# An antibody Fv against a CdiA-CT RNase A domain-containing protein

A tyrosine sits beside an arginine in a loop of the target, a bacterial CdiA-CT RNase A domain-containing protein from Streptosporangiaceae. Nearby lie a helical surface bearing arginine, asparagine and lysine, and a strand bearing threonines.

Target sequence, possibly a single domain: MPNGILRWEDPAPVKTPTNKEYEPIAAELQKNPNRWAVVAETPDTPEGRRDANRLYNAVKNGYRGFRNDDSGTFQAVTRTITKDGGGKAVLVHVQYVPR

Starting Fv: VH: QVQLVQSGAEVKKPGSSVKVSCKASGYTTRDVETHWVRQAPGQGLEWIGYIVLYTGLTEYNQKFKDKATITADESTNTAYMELSSLRSEDTAVYYCARDSNALAYWGQGTLVTVSS VL: DIQMTQSPSTLSASVGDRVTITCSASSSIDGAHWYQQKPGKAPKLLIYTTDKLASGVPARFSGSGSGTEFTLTISSLQPDDFATYYCHQVWDESFTFGQGTKVEVK

This is the structural model for those sequences.
């Protein structure tokens, strides 16, 4: 490692979508560890299943505001339910498990 | 530990179809995606699509949307991929893989050879 | 779609060398995964979520990066490490692999 500054240089500009879409939800789950919450309910349609899976994948991979690290991890499961009146929905349950 | 076992190699004529199976054994969660990935001879890895066995949700690479149909039988923990209207350029090894913390579990691959 | 571009495409190295492979994403992502593949074999997960070692992977493998630039490093190349390496993103629904980097004997 050099013992001093090599040069002052701005990073090249990047188009970084700061994806913090679920950060407030992640923070609330961290305040209530080891408790499952229903974070989303979508219709059991192709579009609704895609939305549910997008949230599931964000939790699983630690993306879009869910940070999985040595201090703890987020976990998610999906469940298909039948609502009153016979319609179906997909629930996304999420919890935070501290280390 | 999960093992993914795929159906055997196939030799097909142009214009026909093929259905490849991918059966999982051992511990698995049903919420994970089962992905299909192809590798043409001497080429890199190319994502085809996935299915979530529990919900039946599928997503496809747009390139393969009219070529591949991914289905599953949750009761046997088996995913399937059917390739239609086969052409010589569809000759490749086709892998299934399961996403646990990335694609941690891979099948052995199925060689599909399409020759006139 | 997010494209993943690896560099170099082929790398000649000797046992004991430090090897660095880079992967550039066409837009910013939260992380990347790395796979090793040997001829006739399925890919094997090495690194997940940028810098986490998969079970059973030797400590000479490491990953780093953020935003659009990700690296795989082999600190001291071993004979078992001559293989092709792929980066992979699952941040969006395109699930794109890099084109691969073949590490071969110098």
């Amino acid at each position: 490692m050099p013992n001093g500054i090599l040069r002052w240089e701005d990073p090249a500009p990047v188009k970084t979508p700061t994806n913090k879409e679920y950060e407030p939800i992640a923070a609330e789950l961290q305040k209530n560890p080891n408790r499952w919450a229903v974070v989303a309910e979508t219709p059991d349609t192709p579009e609704g299943r895609r939305d549910a899976n997008r949230l599931y994948n964000a939790v699983k991979n630690g993306y879009r505001g869910f940070r999985n690290d040595d201090s703890g991890t987020f976990q998610a499961v999906t469940r298909t339910i039948t609502k009153d009146g016979g319609g179906k929905a997909v629930l996304v349950h999420v919890q935070y498990v501290p280390r | 530990q999960v093992q993914l076992v795929q159906s055997g190699a196939e030799v097909k004529k142009p214009g026909s179809s093929v259905k490849v199976s991918c059966k999982a054994s051992g511990y698995t969660t049903r919420d994970v995606e089962t992905h299909w990935v192809r590798q043409a001879p001497g080429q890199g890895l190319e994502w085809i699509g996935y299915i979530v066995l529990y919900t039946g949700l599928t997503e496809y690479n747009q390139k393969f949307k009219d070529k591949a149909t991914i289905t599953a039988d949750e009761s046997t923990n088996t995913a399937y991929m059917e390739l239609s209207s086969l052409r010589s350029e569809d000759t490749a090894v086709y892998y299934c893989a399961r996403d646990s913390n990335a694609l941690a579990y891979w099948g052995q691959g199925t060689l599909v050879t399409v020759s006139s | 779609d997010i494209q993943m571009t690896q560099s170099p495409s082929t790398l000649s190295a000797s046992v004991g060398d430090r090897v660095t492979i880079t992967c550039s994403a066409s837009s910013s992502i939260d992380g990347a995964h790395w796979y090793q593949q040997k001829p006739g074999k399925a890919p094997k997960l090495l690194i997940y979520t940028t810098d986490k070692l998969a079970s059973g992977v030797p400590a000479r493998f490491s990953g780093s990066g953020s935003g659009t630039e990700f690296t795989l490093t082999i600190s001291s190349l071993q004979p078992d490490d001559f293989a092709t390496y792929y980066c992979h993103q699952v941040w969006d629904e395109s699930f794109t692999f890099g084109q691969g980097t073949k590490v071969e004997v110098k």

Binder residues carry the prefix H: (heavy chain) or L: (light chain), and target residues have none. Numbering runs sequentially along each chain. All structures and binding changes come from computational prediction, and none is measured. Each candidate is made from, and compared with, the working design, meaning the best so far.

## The CDR3 loops and CDR-H1

The first candidate pairs H:Asp99→Ser with L:Val90→Asn and is predicted to strengthen binding greatly. The starting Fv has no reliable placement on the target. Now H:Ser99 in CDR-H3 hydrogen-bonds to Lys60, while L:Asn90 in CDR-L3 rests against Tyr63 and hydrogen-bonds to it. An amide offers polar bonding that a valine side chain cannot, although either replacement could account for the gain. Both enter the working design.

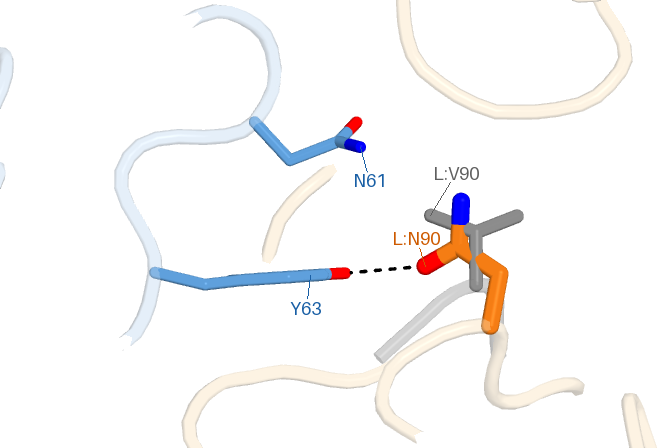
L:Val90→Asn beside Asn61 and Tyr63, with the old side chain gray, the new one orange and target residues blue. The close-ups each come from a single predicted structure, whose polar contacts are dashed; some don't hold up in repeat predictions, and the text doesn't count them.

With H:Asp31→Asn and L:Trp91→Tyr, the modelled interface deteriorates sharply. H:Asp31 in CDR-H1 lies against Tyr56 and hydrogen-bonds to both the side chain and backbone of Thr78. L:Trp91 in CDR-L3 spans Thr18, Asn19, Tyr63 and Arg64. In the candidate the Fv shifts, leaving H:Asn31 grazing Gln75 and L:Tyr91 grazing Arg54, and contacts with Arg50 and Lys60 are lost elsewhere. The shift cannot be assigned to one replacement, and neither is kept.

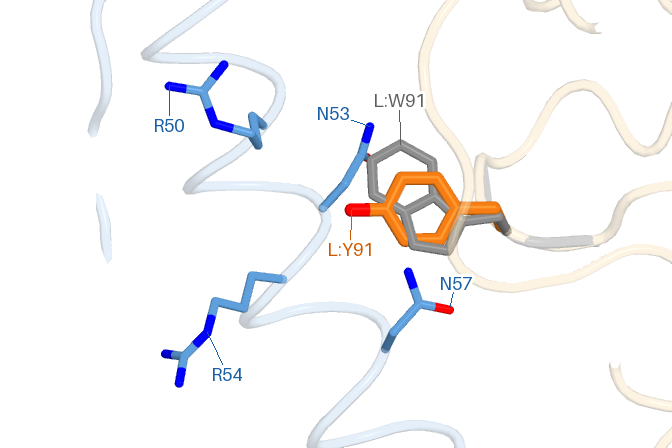
L:Trp91→Tyr near target Arg50, Asn53, Arg54 and Asn57, with the old binder laid onto the new pose.

H:Glu33→Asn, alone in CDR-H1, is predicted to diminish binding severely. The glutamate hydrogen-bonds to Asn53 and Asn57, one helical turn apart, whereas the candidate finds no dependable pose. The shorter, neutral asparagine probably cannot bridge the two amides, and glutamate stays.

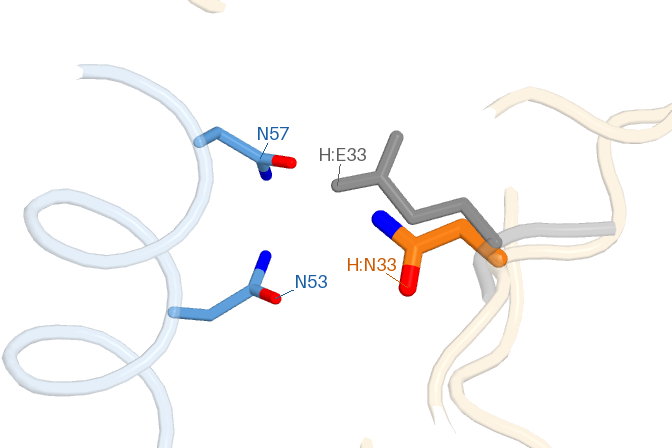
H:Glu33→Asn, overlaid on the earlier pose, with target Asn53 and Asn57.

## The Tyr63 loop and the Thr78 strand

A candidate carrying L:Asp30→Phe and L:Glu93→Asp is expected to be a much weaker binder. In the working design, L:Asp30 of CDR-L1 meets Asn19 and Tyr63 and hydrogen-bonds to the Arg64 backbone, while L:Glu93 of CDR-L3 only brushes Arg54. After the changes, docking is uncertain. Phenylalanine lacks a hydrogen-bonding side chain, making it the likelier cause, and the pair is dropped.

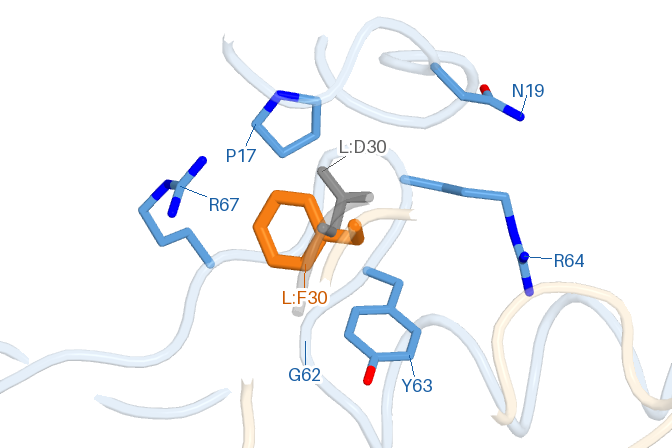
L:Asp30→Phe among target residues including Asn19, Tyr63 and Arg64.

H:Asp31→Tyr underperforms in silico by a wide margin. The aspartate's hold on Tyr56 and Thr78 gives way to a complex with no settled arrangement. A bulky ring plausibly fits poorly where a short polar side chain approaches the strand, so the aspartate remains.

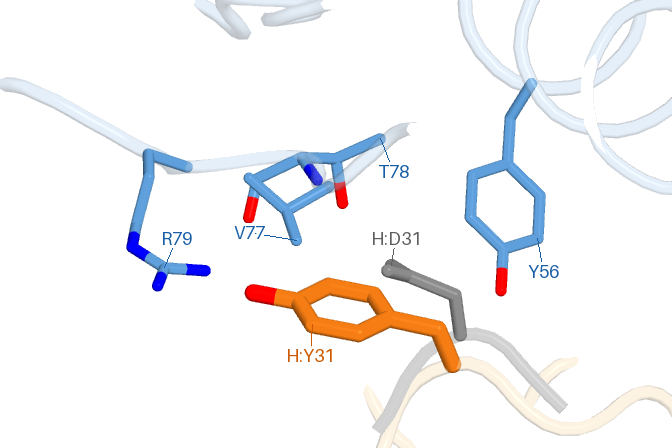
H:Asp31→Tyr, overlaid on the earlier pose, near target Tyr56, Val77, Thr78 and Arg79.

Combining L:Asp30→Phe with L:Asn90→Tyr is predicted to weaken binding greatly. Both outgoing residues touch Tyr63 and hydrogen-bond to its loop, and without them the Fv cannot be placed reliably. Two added rings may crowd this loop, though their separate effects are unknown. The working design is unchanged.

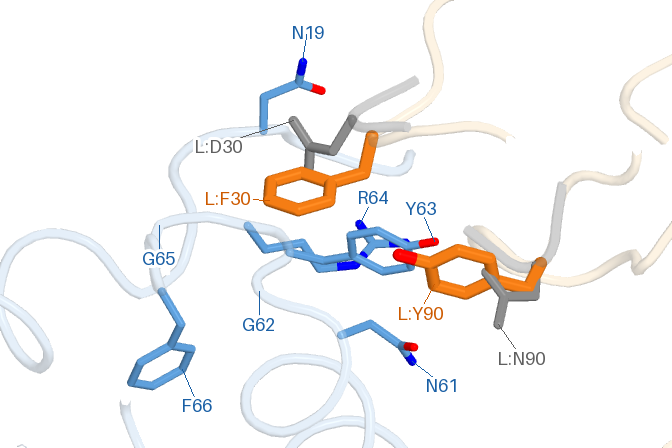
L:Asp30→Phe and L:Asn90→Tyr, overlaid on the earlier pose, around target Asn19, Asn61, Tyr63 and Arg64.

## CDR-H2 and the Arg49 helix

The modelled interface improves with H:Thr55→Asn in CDR-H2. Threonine simply leans on Arg49; asparagine preserves that contact and adds a hydrogen bond through its own backbone. Being unbranched at the β-carbon, asparagine may let the loop adopt a shape that presents its main chain to the arginine. The replacement is carried forward.

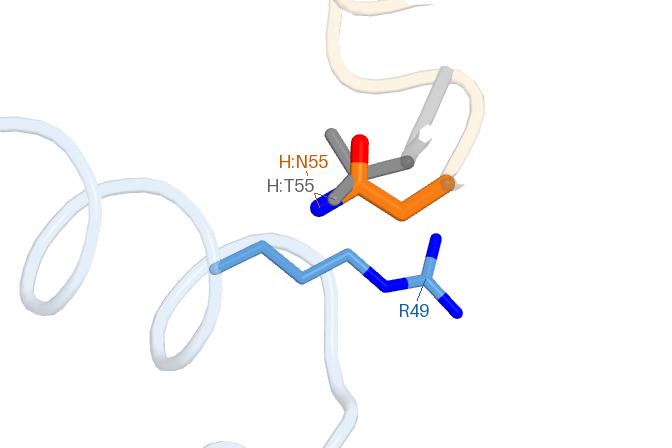
H:Thr55→Asn beside target Arg49.

H:Tyr50→Leu together with H:Asn55→Asp is predicted to diminish binding sharply. These CDR-H2 positions hydrogen-bond to Asn53 and Arg49, respectively, but the candidate has no well-defined binding mode. Leucine lacks the tyrosine hydroxyl, which may explain the loss, and placing an acid near Arg49 does not rescue the pair. Both are discarded.

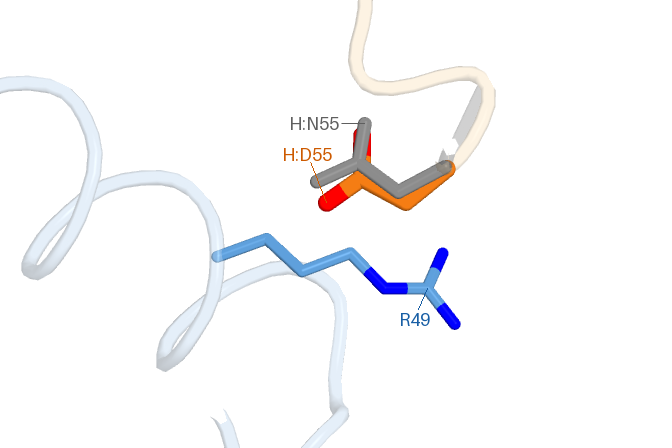
H:Asn55→Asp, overlaid on the earlier pose, beside target Arg49.

H:Leu57→Thr and L:Gly31→Glu yield what is expected to be a far weaker binder. The CDR-H2 leucine lies across Arg49, Arg50 and Asn53, and the CDR-L1 glycine just reaches Tyr63; the candidate's placement is unresolved. Threonine offers less nonpolar surface to the arginine stems, while glutamate may need room that the Tyr63 loop does not leave. Neither is adopted.

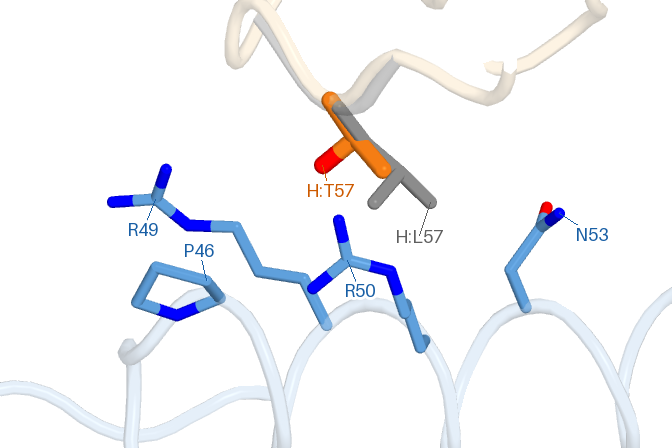
H:Leu57→Thr, overlaid on the earlier pose, with target Pro46, Arg49, Arg50 and Asn53.

## Aromatic contacts at Thr78 and Arg64

On introducing H:Tyr54→His and L:Trp91→Glu, the modelled interface deteriorates greatly. The CDR-H2 tyrosine hydrogen-bonds to Thr78, which the shorter histidine scarcely reaches. L:Glu91 stays against Tyr63 and forms a salt bridge with Arg64, but lacks the tryptophan's packing against Thr18 and Arg64 and its backbone hydrogen bond. L:Asp30 also leaves Asn19. The new charge pair apparently cannot offset these losses, and the candidate is set aside.

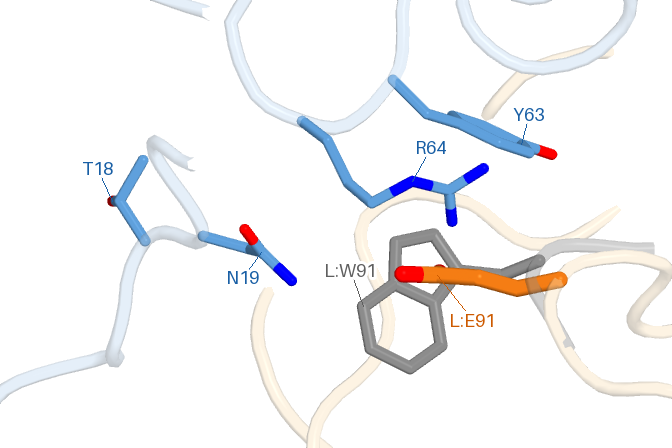
L:Trp91→Glu with target Thr18, Asn19, Tyr63 and Arg64.

The pair H:Tyr54→Asn and H:Leu57→Ile is predicted to weaken binding. H:Asn54 loses the Thr78 bond and makes no consistent contact, while H:Ile57 retains Arg49 and Asn53 but releases Arg50. In addition, H:Asp31 loses its bond to the Thr78 backbone and H:Asn55 its packing against Arg49. Tyrosine's reach, leucine's shape or both seem to matter, and both residues are retained.

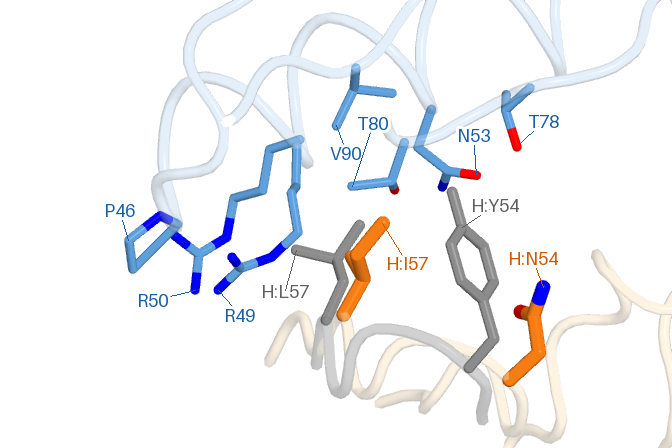
H:Leu57→Ile and H:Tyr54→Asn with target residues including Arg49, Arg50, Asn53 and Thr78.

## CDR-H3 at Lys60 and Asn61

H:Ser100→Gln with L:Gly31→Ile underperforms heavily in silico. In the working design, the H:Ser100 backbone hydrogen-bonds to Lys60 and L:Gly31 sits at the edge of Tyr63. With both enlarged, no convincing pose emerges, perhaps because one or both sites are cramped. The small residues stay.

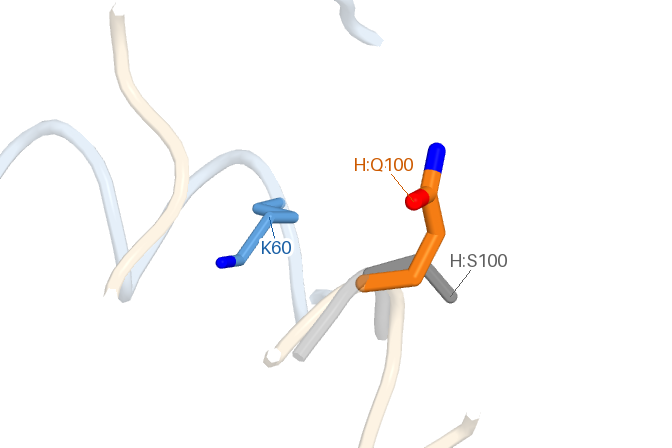
H:Ser100→Gln beside target Lys60.

H:Asn101→Val and L:Trp91→Tyr together are predicted to boost binding. The valine trades asparagine's hydrogen bond to the Lys60 backbone for packing against Asn61, and L:Asn90 gains a hydrogen bond to Asn61. L:Tyr91 preserves the packing against Tyr63 and Arg64 and the backbone bond to Arg64, though it gives up Thr18, and L:Asp30 loses Asn19. Closer engagement of Asn61 may outweigh these losses, and both replacements join the working design. The contrast with L:Tyr91's earlier pairing casts suspicion on H:Asn31, although the backgrounds differ.

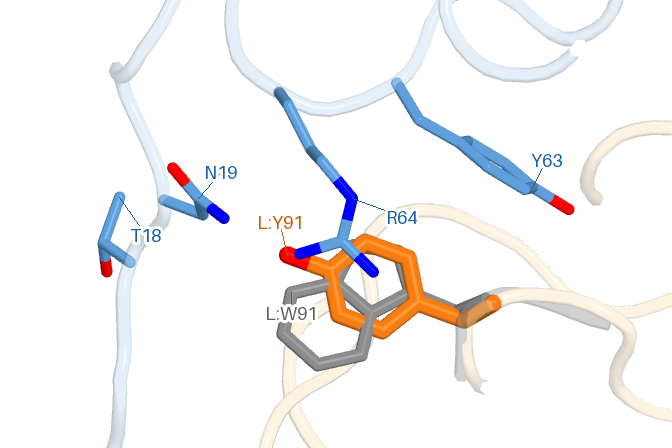
L:Trp91→Tyr with target Thr18, Asn19, Tyr63 and Arg64.

## CDR-H1 across strand and helix

H:Asp31→Ser with H:Ser100→Asp leaves predicted binding about the same. H:Ser31 still lies against Tyr56 and bonds to Thr78, but lacks the aspartate's hydrogen bonds to Tyr56 and the Thr78 backbone. H:Asp100 exchanges a backbone hydrogen bond to Lys60 for a salt bridge. The effects may cancel, or both may be small, and the working design stands.

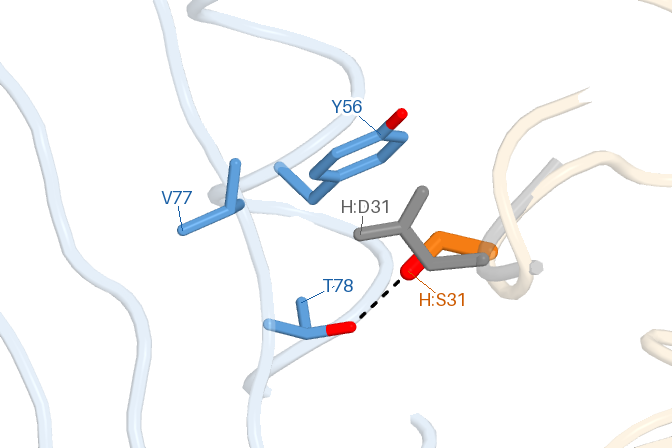
H:Asp31→Ser near target Tyr56, Val77 and Thr78.

Repeated in this background, H:Glu33→Asn is expected to give a much weaker binder. The hydrogen bonds to Asn53 and Asn57 fade to glancing contacts. H:Asp31 also loses its bonds to Thr78, and H:Asn55 its bond to Arg49, suggesting that the glutamate helps hold both heavy-chain loops in register. It is retained.

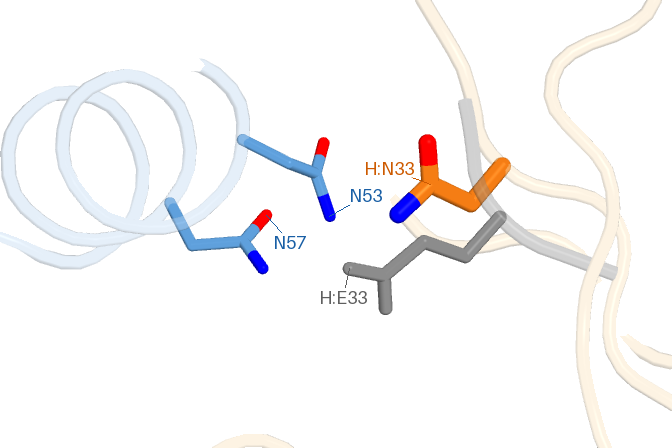
H:Glu33→Asn beside target Asn53 and Asn57.

## The whole interface

The best design carries H:Thr55→Asn, H:Asp99→Ser, H:Asn101→Val, L:Val90→Asn and L:Trp91→Tyr. It far outperforms the starting Fv in silico, although its interface is predicted with only moderate confidence.

Its sequence: VH: QVQLVQSGAEVKKPGSSVKVSCKASGYTTRDVETHWVRQAPGQGLEWIGYIVLYNGLTEYNQKFKDKATITADESTNTAYMELSSLRSEDTAVYYCARSSVALAYWGQGTLVTVSS VL: DIQMTQSPSTLSASVGDRVTITCSASSSIDGAHWYQQKPGKAPKLLIYTTDKLASGVPARFSGSGSGTEFTLTISSLQPDDFATYYCHQNYDESFTFGQGTKVEVK

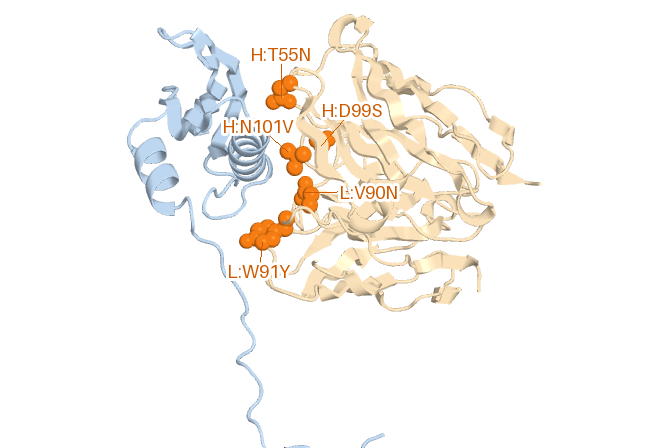
The final complex, with the target pale blue, the binder pale orange and side chains that differ from the start as orange spheres.

Along the helix, the predictions favor a long hydrogen-bond acceptor, H:Glu33, bridging Asn53 and Asn57. H:Tyr50 adds a bond to Asn53, H:Asn55 presents its backbone to Arg49, H:Leu57 covers Arg49 and Arg50, and H:Glu59 forms a salt bridge with Arg50. At Thr78, they favor a short polar residue such as H:Asp31, alongside the long reach of H:Tyr54.

From Lys60 to Arg64, the favored arrangement combines compact side chains (H:Ser99, H:Ser100 and H:Val101), polar partners for the loop (L:Asp30, L:His33 and L:Asn90) and an aromatic ring, L:Tyr91, against Tyr63 and Arg64.

The clearest replacements to avoid are H:Glu33→Asn and H:Asp31→Tyr. Paired replacements argue more tentatively against enlarging L:Asp30 or L:Gly31, shortening the CDR-H2 tyrosines, or exchanging H:Leu57 for a β-branched residue. Overall, the predictions favor preserving close packing and hydrogen bonds over trading them for a new salt bridge.